Side-chain substitutions in a minibinder against a YhcG N-terminal domain-containing protein

A binder at this site had to cover a largely hydrophobic helical surface while accommodating the arginines and amides around it. The target, a YhcG N-terminal domain-containing protein from unclassified Deltaproteobacteria, was approached with a 64-residue minibinder. All structures and binding effects described here were computed, and none was measured.

Target sequence: MSDLATSPDYRAFLAELKARVRHAQLRAALSVNQEMILLYWSIGQDIRAQQAALGWGSKVIPLLAQYLRVAFPDMRGFSERNLRFMRQFAEVWPDPAIVKQLVSQLRLWG

Starting binder sequence: NKIEKKAKYILKILKKKSKEDPTYEIEYYLLKSVYRIYIKNKKSKISEKQLKKALKMILKFLKN

The predicted pose of the binder on its target:
């Protein structure tokens, strides 16, 4: 009869706590996706800046893909295709305020 | 509304591709964010322009 687990008050408390934990987990997952979008954009900006400043031309992206895959062998996304996408992403939206607005929409649906 | 239908179609393609290649998730979330802003502000020329830019960029990379 000292079984707290069958108490209606305890079950309501537990249900509310579980909902709060699940909501926090969903927000954290959205935060990770927001960080990846911002990372893609920042890499794209860096590629644009190096090509403009140093005239590195067409070899920047193939070489960067090679080095990043060696440095981070457990990560996917450092293909030439994705690096070209990152550069285009930064070219389309060079203003960081716009990019911050875009990622904020992901938070609203956590 | 042609641009709205196109965006929903491309979102479906990106979601399907992301099951095979997780790097497509970033393209999916980017387009989803721009689409949500457009839907909330359908009368805004700015939000429509951003959706058009996103679609043009993403379609270029879906063929590669």
């Amino acid at each position: 009869m000292s079984d707290l687990a069958t108490s209606p008050d305890y079950r309501a408390f537990l249900a509310e706590l579980k909902a709060r934990v699940r909501h926090a987990q969903l927000r954290a997952a959205l935060s990770v996706n927001q960080e990846m979008i911002l990372l893609y954009w920042s890499i794209g900006q860096d590629i644009r800046a190096q090509q403009a400043a140093l005239g590195w031309g067409s070899k920047v992206i193939p070489l960067l893909a090679q080095y990043l895959r060696v440095a981070f062998p457990d990560m996917r996304g450092f293909s030439e295709r994705n690096l070209r996408f990152m550069r285009q992403f930064a070219e389309v939206w060079p203003d960081p305020a716009i990019v911050k607005q875009l990622v904020s929409q992901l938070r609203l649906w956590g | 509304n042609k641009i709205e239908k196109k965006a929903k179609y491309i979102l479906k393609i990106l979601k399907k591709k992301s099951k095979e290649d997780p790097t497509y998730e970033i393209e999916y979330y980017l387009l989803k964010s721009v689409y949500r802003i457009y839907i909330k502000n359908k009368k805004s020329k700015i939000s429509e322009k951003q959706l058009k830019k996103a679609l043009k960029m993403i379609l270029k990379f879906l063929k590669n």

In the starting model, helices 2 and 3 of the binder lay across target F85, F89, W93 and L102, with target R76 and R81 at one edge and Q105 at another. Each candidate was made from, and compared with, the parent, meaning the best design up to that point. All substitutions were in the binder.

(1) Where I58K was made, predicted affinity fell sharply. Binder I58, in helix 3, had only grazed target F85. The lysine lay against that ring more fully, but binder R36 and K40 lost their hydrogen bonds to target Q105. A charge beside a hydrophobic surface may have been costly enough to disturb the wider interface. The parent was kept.

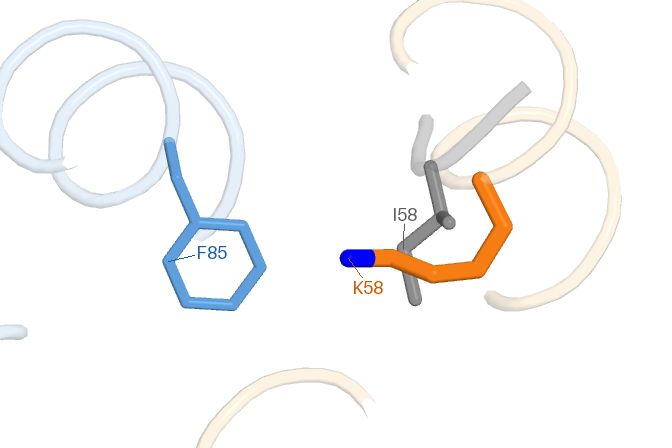
I58K beside target F85, with the old side chain in gray, the new one in orange and target residues in blue. Only one of the repeated predictions is pictured each time, with dashes for its possible hydrogen bonds; the discussion ignores those that don't recur across predictions.

(2) Binding-wise, the T23D/K40R/N64Q variant was predicted to be improved. In helix 2, T23 had rested against target R76, whereas D23 hydrogen-bonded to target S79 and N82, both suitable donors for a carboxylate. Binder R40 preserved the lysine's bond to target Q105, and terminal Q64 gave up a marginal contact with target R81. The aspartate offered the clearest explanation, although it was not tested alone. This candidate became the parent.

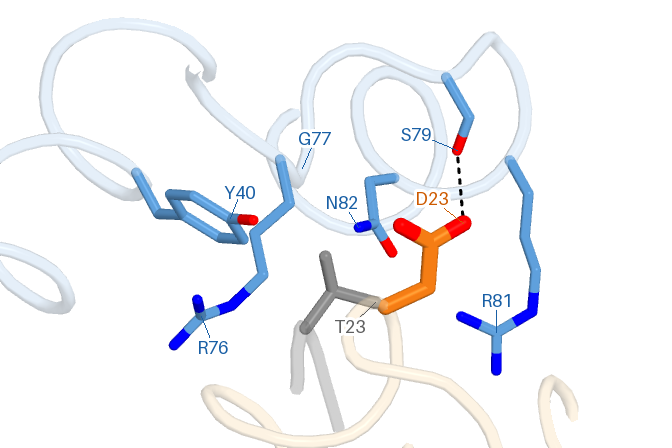
T23D with target Y40, R76, G77, S79, R81 and N82.

(3) The Y29D/S33I/I58V variant was a weaker predicted binder than the parent. In helix 2, aspartate gave up the tyrosine's contact with target N33 and only brushed target I37. Isoleucine at 33 still met target L106 but could not make the serine's hydrogen bond to the target L102 backbone. V58 fell out of reach of target F85. Each substitution removed something, so the cost could not be apportioned, and none was retained.

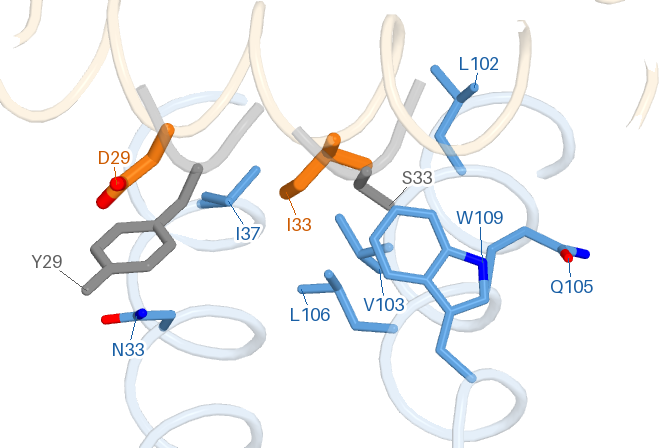
S33I and Y29D with target N33, I37, L102, V103, Q105, L106 and W109.

(4) For E25Y/M57P, computed binding went down steeply. Binder M57 had reached from helix 3 to target F85, Q88, F89, V92 and W93; proline touched only Q88. Y25, replacing a glutamate that made no lasting contact, merely skimmed target I37. Loss of the methionine's hydrophobic reach was the likelier cause, perhaps compounded by proline distorting the helix. The parent stood.

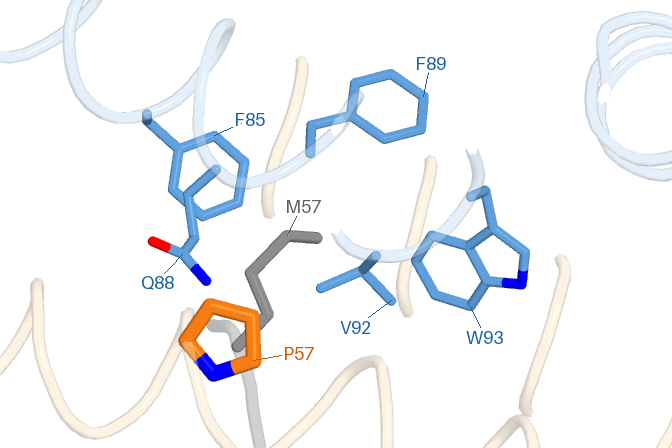
M57P with target F85, Q88, F89, V92 and W93.

(5) Where P22F and I37Y were made, predicted affinity climbed. Near the start of helix 2, F22 kept the proline's contact with target R76 and extended to G77. Further along, Y37 added target Q101 to the isoleucine's partners, L102 and Q105. Binder R40 also gained a hydrogen bond to the target Q105 backbone. Broad rings plausibly suited these partly polar edges, though their contributions were not separated. Both were carried into the new parent.

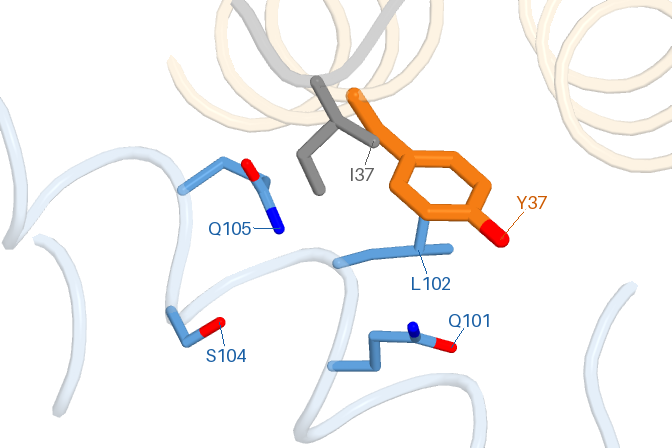
I37Y with target Q101, L102, S104 and Q105.

(6) Binding-wise, the L62Q variant was predicted to be impaired. Leucine and glutamine at this helix 3 position were both barely within reach of target R81, so direct contacts did not explain the result. Hydrogen bonds from binder R40 to the target Q105 backbone and from the binder F61 backbone to target R81 disappeared. The leucine may have supported the binder's own fold, and it was retained.

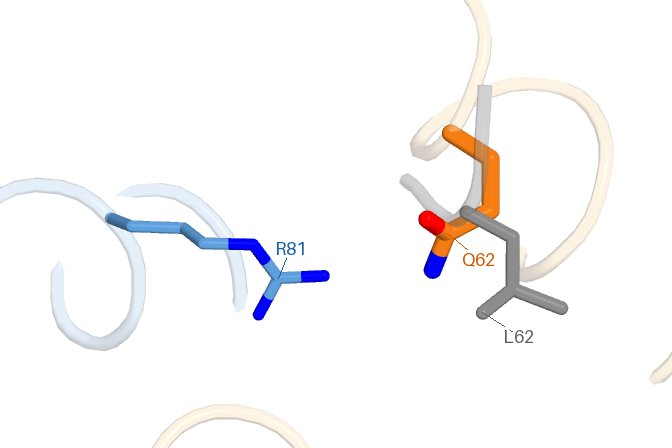
L62Q beside target R81.

(7) The Y24R/A54V/F61W variant was expected to bind more weakly than the parent. Binder Y24 had lain against target R81, and arginine instead placed a positive charge next to it. In helix 3, V54 met target W93 as alanine had, while W61 added a hydrogen bond to target Q88. Charge repulsion probably outweighed that bond, although either enlarged side chain could also have contributed. The candidate was dropped.

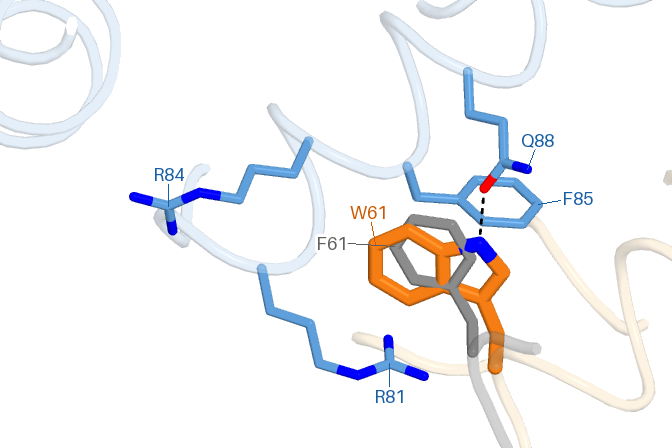
F61W with target R81, R84, F85 and Q88.

(8) With S33M, computed binding stayed about where it was. Binder S33 had touched target L106, and methionine reached further, to target I37, F89, L102 and V103. Meanwhile, binder I26 lost target M36 and binder M57 lost target V92. The added hydrophobic contact may have been offset by these shifts; it brought no clear benefit, and serine stayed.

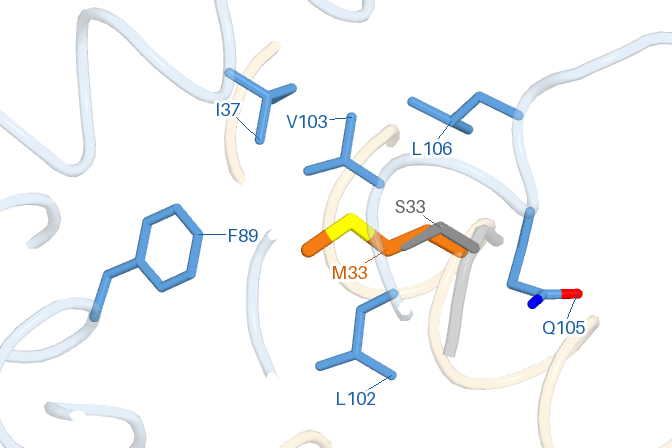
S33M with target I37, F89, L102, V103, Q105 and L106.

(9) Where E27K, Y29F and Y37E were made, predicted affinity declined. Lysine at 27 exchanged a salt bridge with target R81 for a hydrogen bond to target N82. F29 kept the tyrosine's contacts and added target L30. Binder E37 hydrogen-bonded to target Q105 but surrendered the ring's coverage of Q101 and L102. That lost coverage and the extra positive charge near target R81 were both plausible causes. The parent was unchanged.

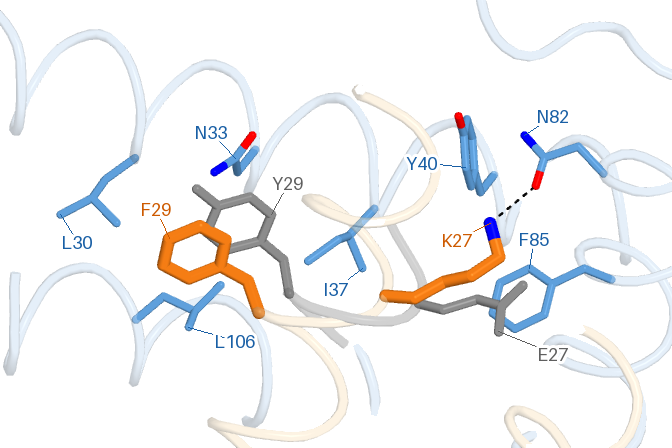
Y29F and E27K with target L30, N33, I37, Y40, N82, F85 and L106.

(10) Binding-wise, the F22Q/K32I/M57S variant was modelled as impaired. Q22 hydrogen-bonded to target R76 but no longer reached G77, and I32 met target L106 as lysine had. S57 hydrogen-bonded to target Q88 while vacating the hydrophobic patch of F85, F89, V92 and W93. The new polar bonds apparently did not repay the lost nonpolar contact, and the substitutions were discarded.

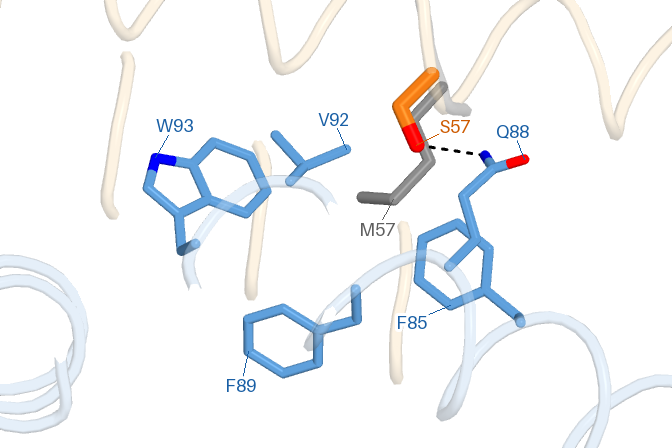
M57S with target F85, Q88, F89, V92 and W93.

(11) The D23L/Q50I/A54M variant was a much weaker predicted binder than the parent. Leucine at 23 lay against target R81, N82 and F85 but lost the aspartate's hydrogen bonds to S79 and N82. In helix 3, I50 likewise replaced a hydrogen bond to target W93 with nonpolar contact, and M54 found no partner beyond W93. Covering polar groups without satisfying them probably carried a penalty. The parent was kept.

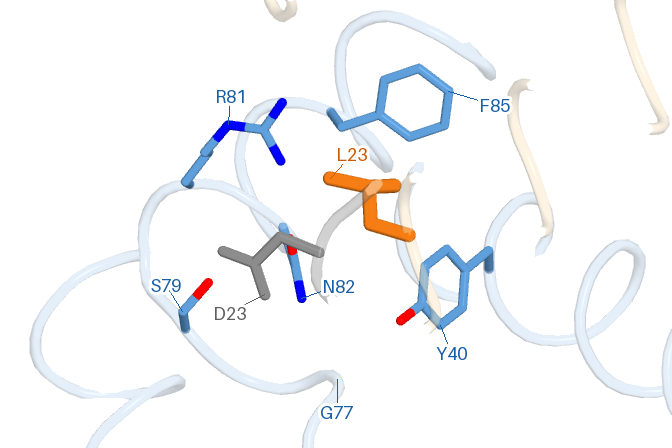
D23L with target Y40, G77, S79, R81, N82 and F85.

(12) For V34S/K53W, computed binding went down by a large margin. Binder V34 had sat against target L102, whereas serine made only glancing contact with L102 and W93. Tryptophan at 53, despite its bulk, met just target V92, as lysine had, and binder M57 lost that contact. A hydroxyl in a hydrophobic spot, crowding by the indole, or both may have been responsible. Neither substitution was adopted.

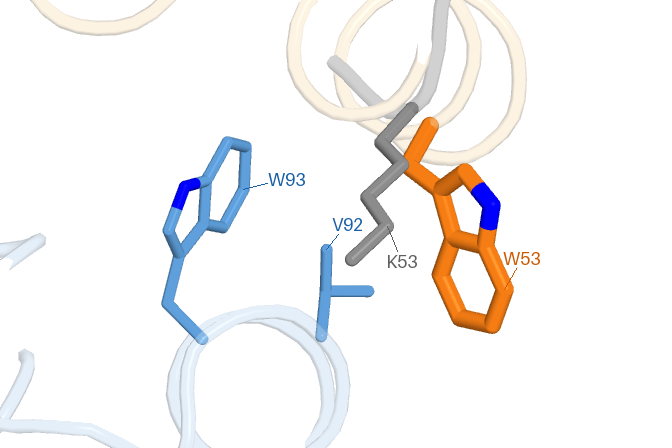
K53W with target V92 and W93.

(13) Where F22E, L30M and M57Y were made, predicted affinity dropped sharply. E22 formed a salt bridge with target R76 but left G77, and binder M30 traded target F85 for W93 while keeping F89. Y57 retained only target Q88 and V92, losing all the methionine's aromatic partners. A rigid ring seemed unable to follow the surface as the flexible chain had, although this substitution was not isolated. The parent stood.

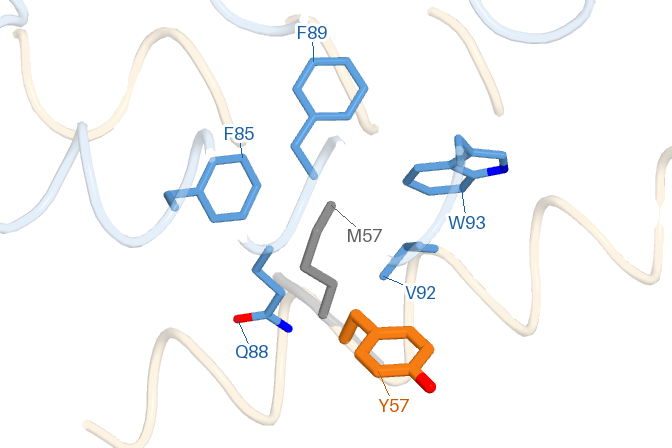
M57Y with target F85, Q88, F89, V92 and W93.

(14) Binding-wise, the I26E/S33A variant was predicted to be essentially unchanged. Binder I26 had contacted target M36, I37 and Y40; glutamate kept Y40 and turned to F85. A33 touched target L106 as serine had. Tolerance of a charge here suggested that position 26 was less demanding than its hydrophobic neighbors implied. With no clear gain, the parent was retained.

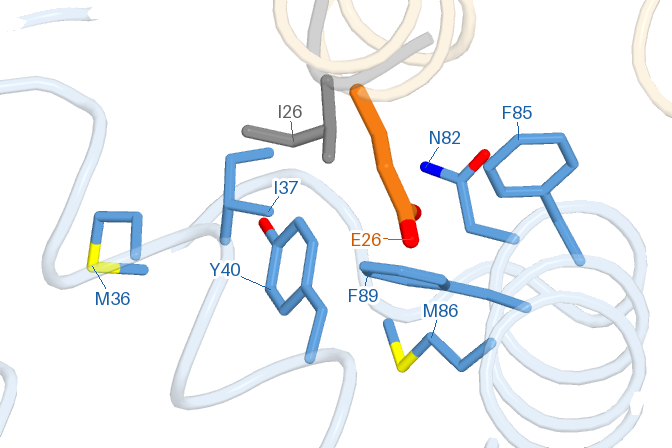
I26E with target M36, I37, Y40, N82, F85, M86 and F89.

(15) The E27P variant was a stronger predicted binder than the parent. Proline kept the glutamate's contact with target F85 but gave up its salt bridge to R81. That arginine instead formed salt bridges with binder D21 and D23 and a hydrogen bond with binder Y24, while binder F61 lost its bond to R81 and its contacts with target R84 and Q88. Removing the glutamate may have freed the arginine for these new partners, and a nonpolar ring may have suited F85 better. This candidate became the parent.

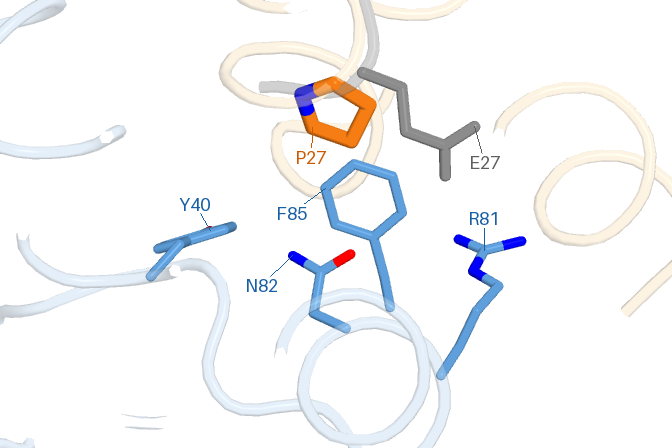
E27P with target Y40, R81, N82 and F85.

(16) For D23N/I26V/Y29F, computed binding went down. Neutral N23 kept the hydrogen bond to target N82 but lost the bond to S79 and the salt bridge to R81, and binder D21 lost its salt bridge too. Binder V26 and F29 retained their predecessors' partners. The contacts therefore pointed to the missing carboxylate as the probable cause, and the candidate was set aside.

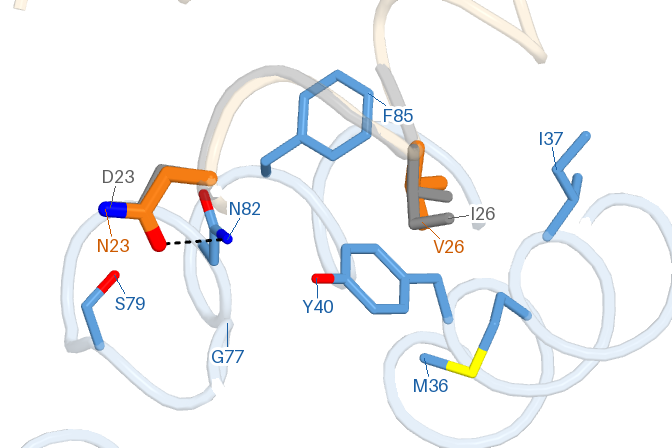
D23N and I26V with target M36, I37, Y40, G77, S79, N82 and F85.

(17) Where E25N was made, predicted affinity was roughly preserved. The glutamate in helix 2 had no persistent target partner, and asparagine only grazed target N33. This position appeared to lie outside the working interface, and the parent was kept.

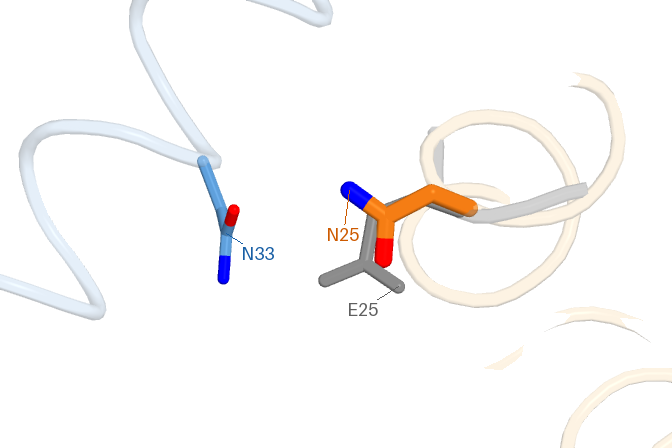
E25N beside target N33.

The best design overall was candidate 15, carrying P22F, T23D, E27P, I37Y, K40R and N64Q. It was predicted to bind far better than the starting design, and its interface was modelled with confidence.

Final binder sequence: NKIEKKAKYILKILKKKSKEDFDYEIPYYLLKSVYRYYIRNKKSKISEKQLKKALKMILKFLKQ

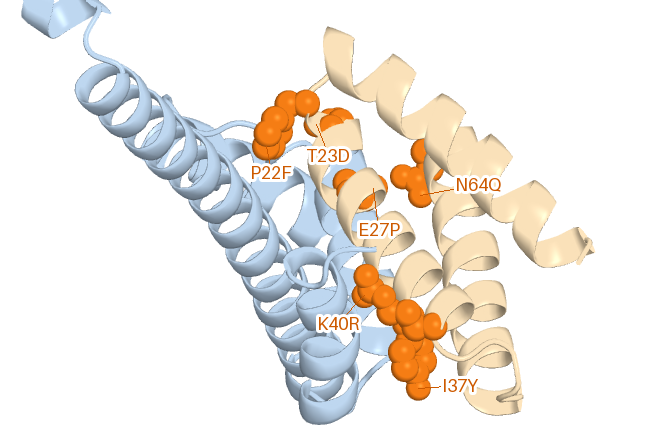
The final complex, with the target in pale blue, the binder in pale orange and side chains that differ from the start as orange spheres.

Taken together, the predictions favored a hydrophobic center with specifically matched edges. Binder L30, V34 and M57 covered target F85, F89, V92, W93 and L102, with P27 and I58 beside F85. Flexible, nonpolar methionine appeared best suited to position 57: every candidate replacing it fared worse, though each carried other substitutions. Lysine at 58 and glutamine at 62 were each unfavorable alone.

At the basic edge, the predictions favored aspartate at binder position 23 for target S79, R81 and N82, supported by binder D21 and Y24, with proline preferred to glutamate at 27. The favored design also placed aromatic rings at 22 and 37, arginines at 36 and 40 to hydrogen-bond with the target backbone around Q105, and glutamine at 50 to bond with target W93. Positions 25, 26 and 33 tolerated some change. The features to avoid, according to the models, were positive charge near target R81 or F85, small polar residues in the hydrophobic center, and nonpolar replacements for the hydrogen-bonding residues at 23 and 50.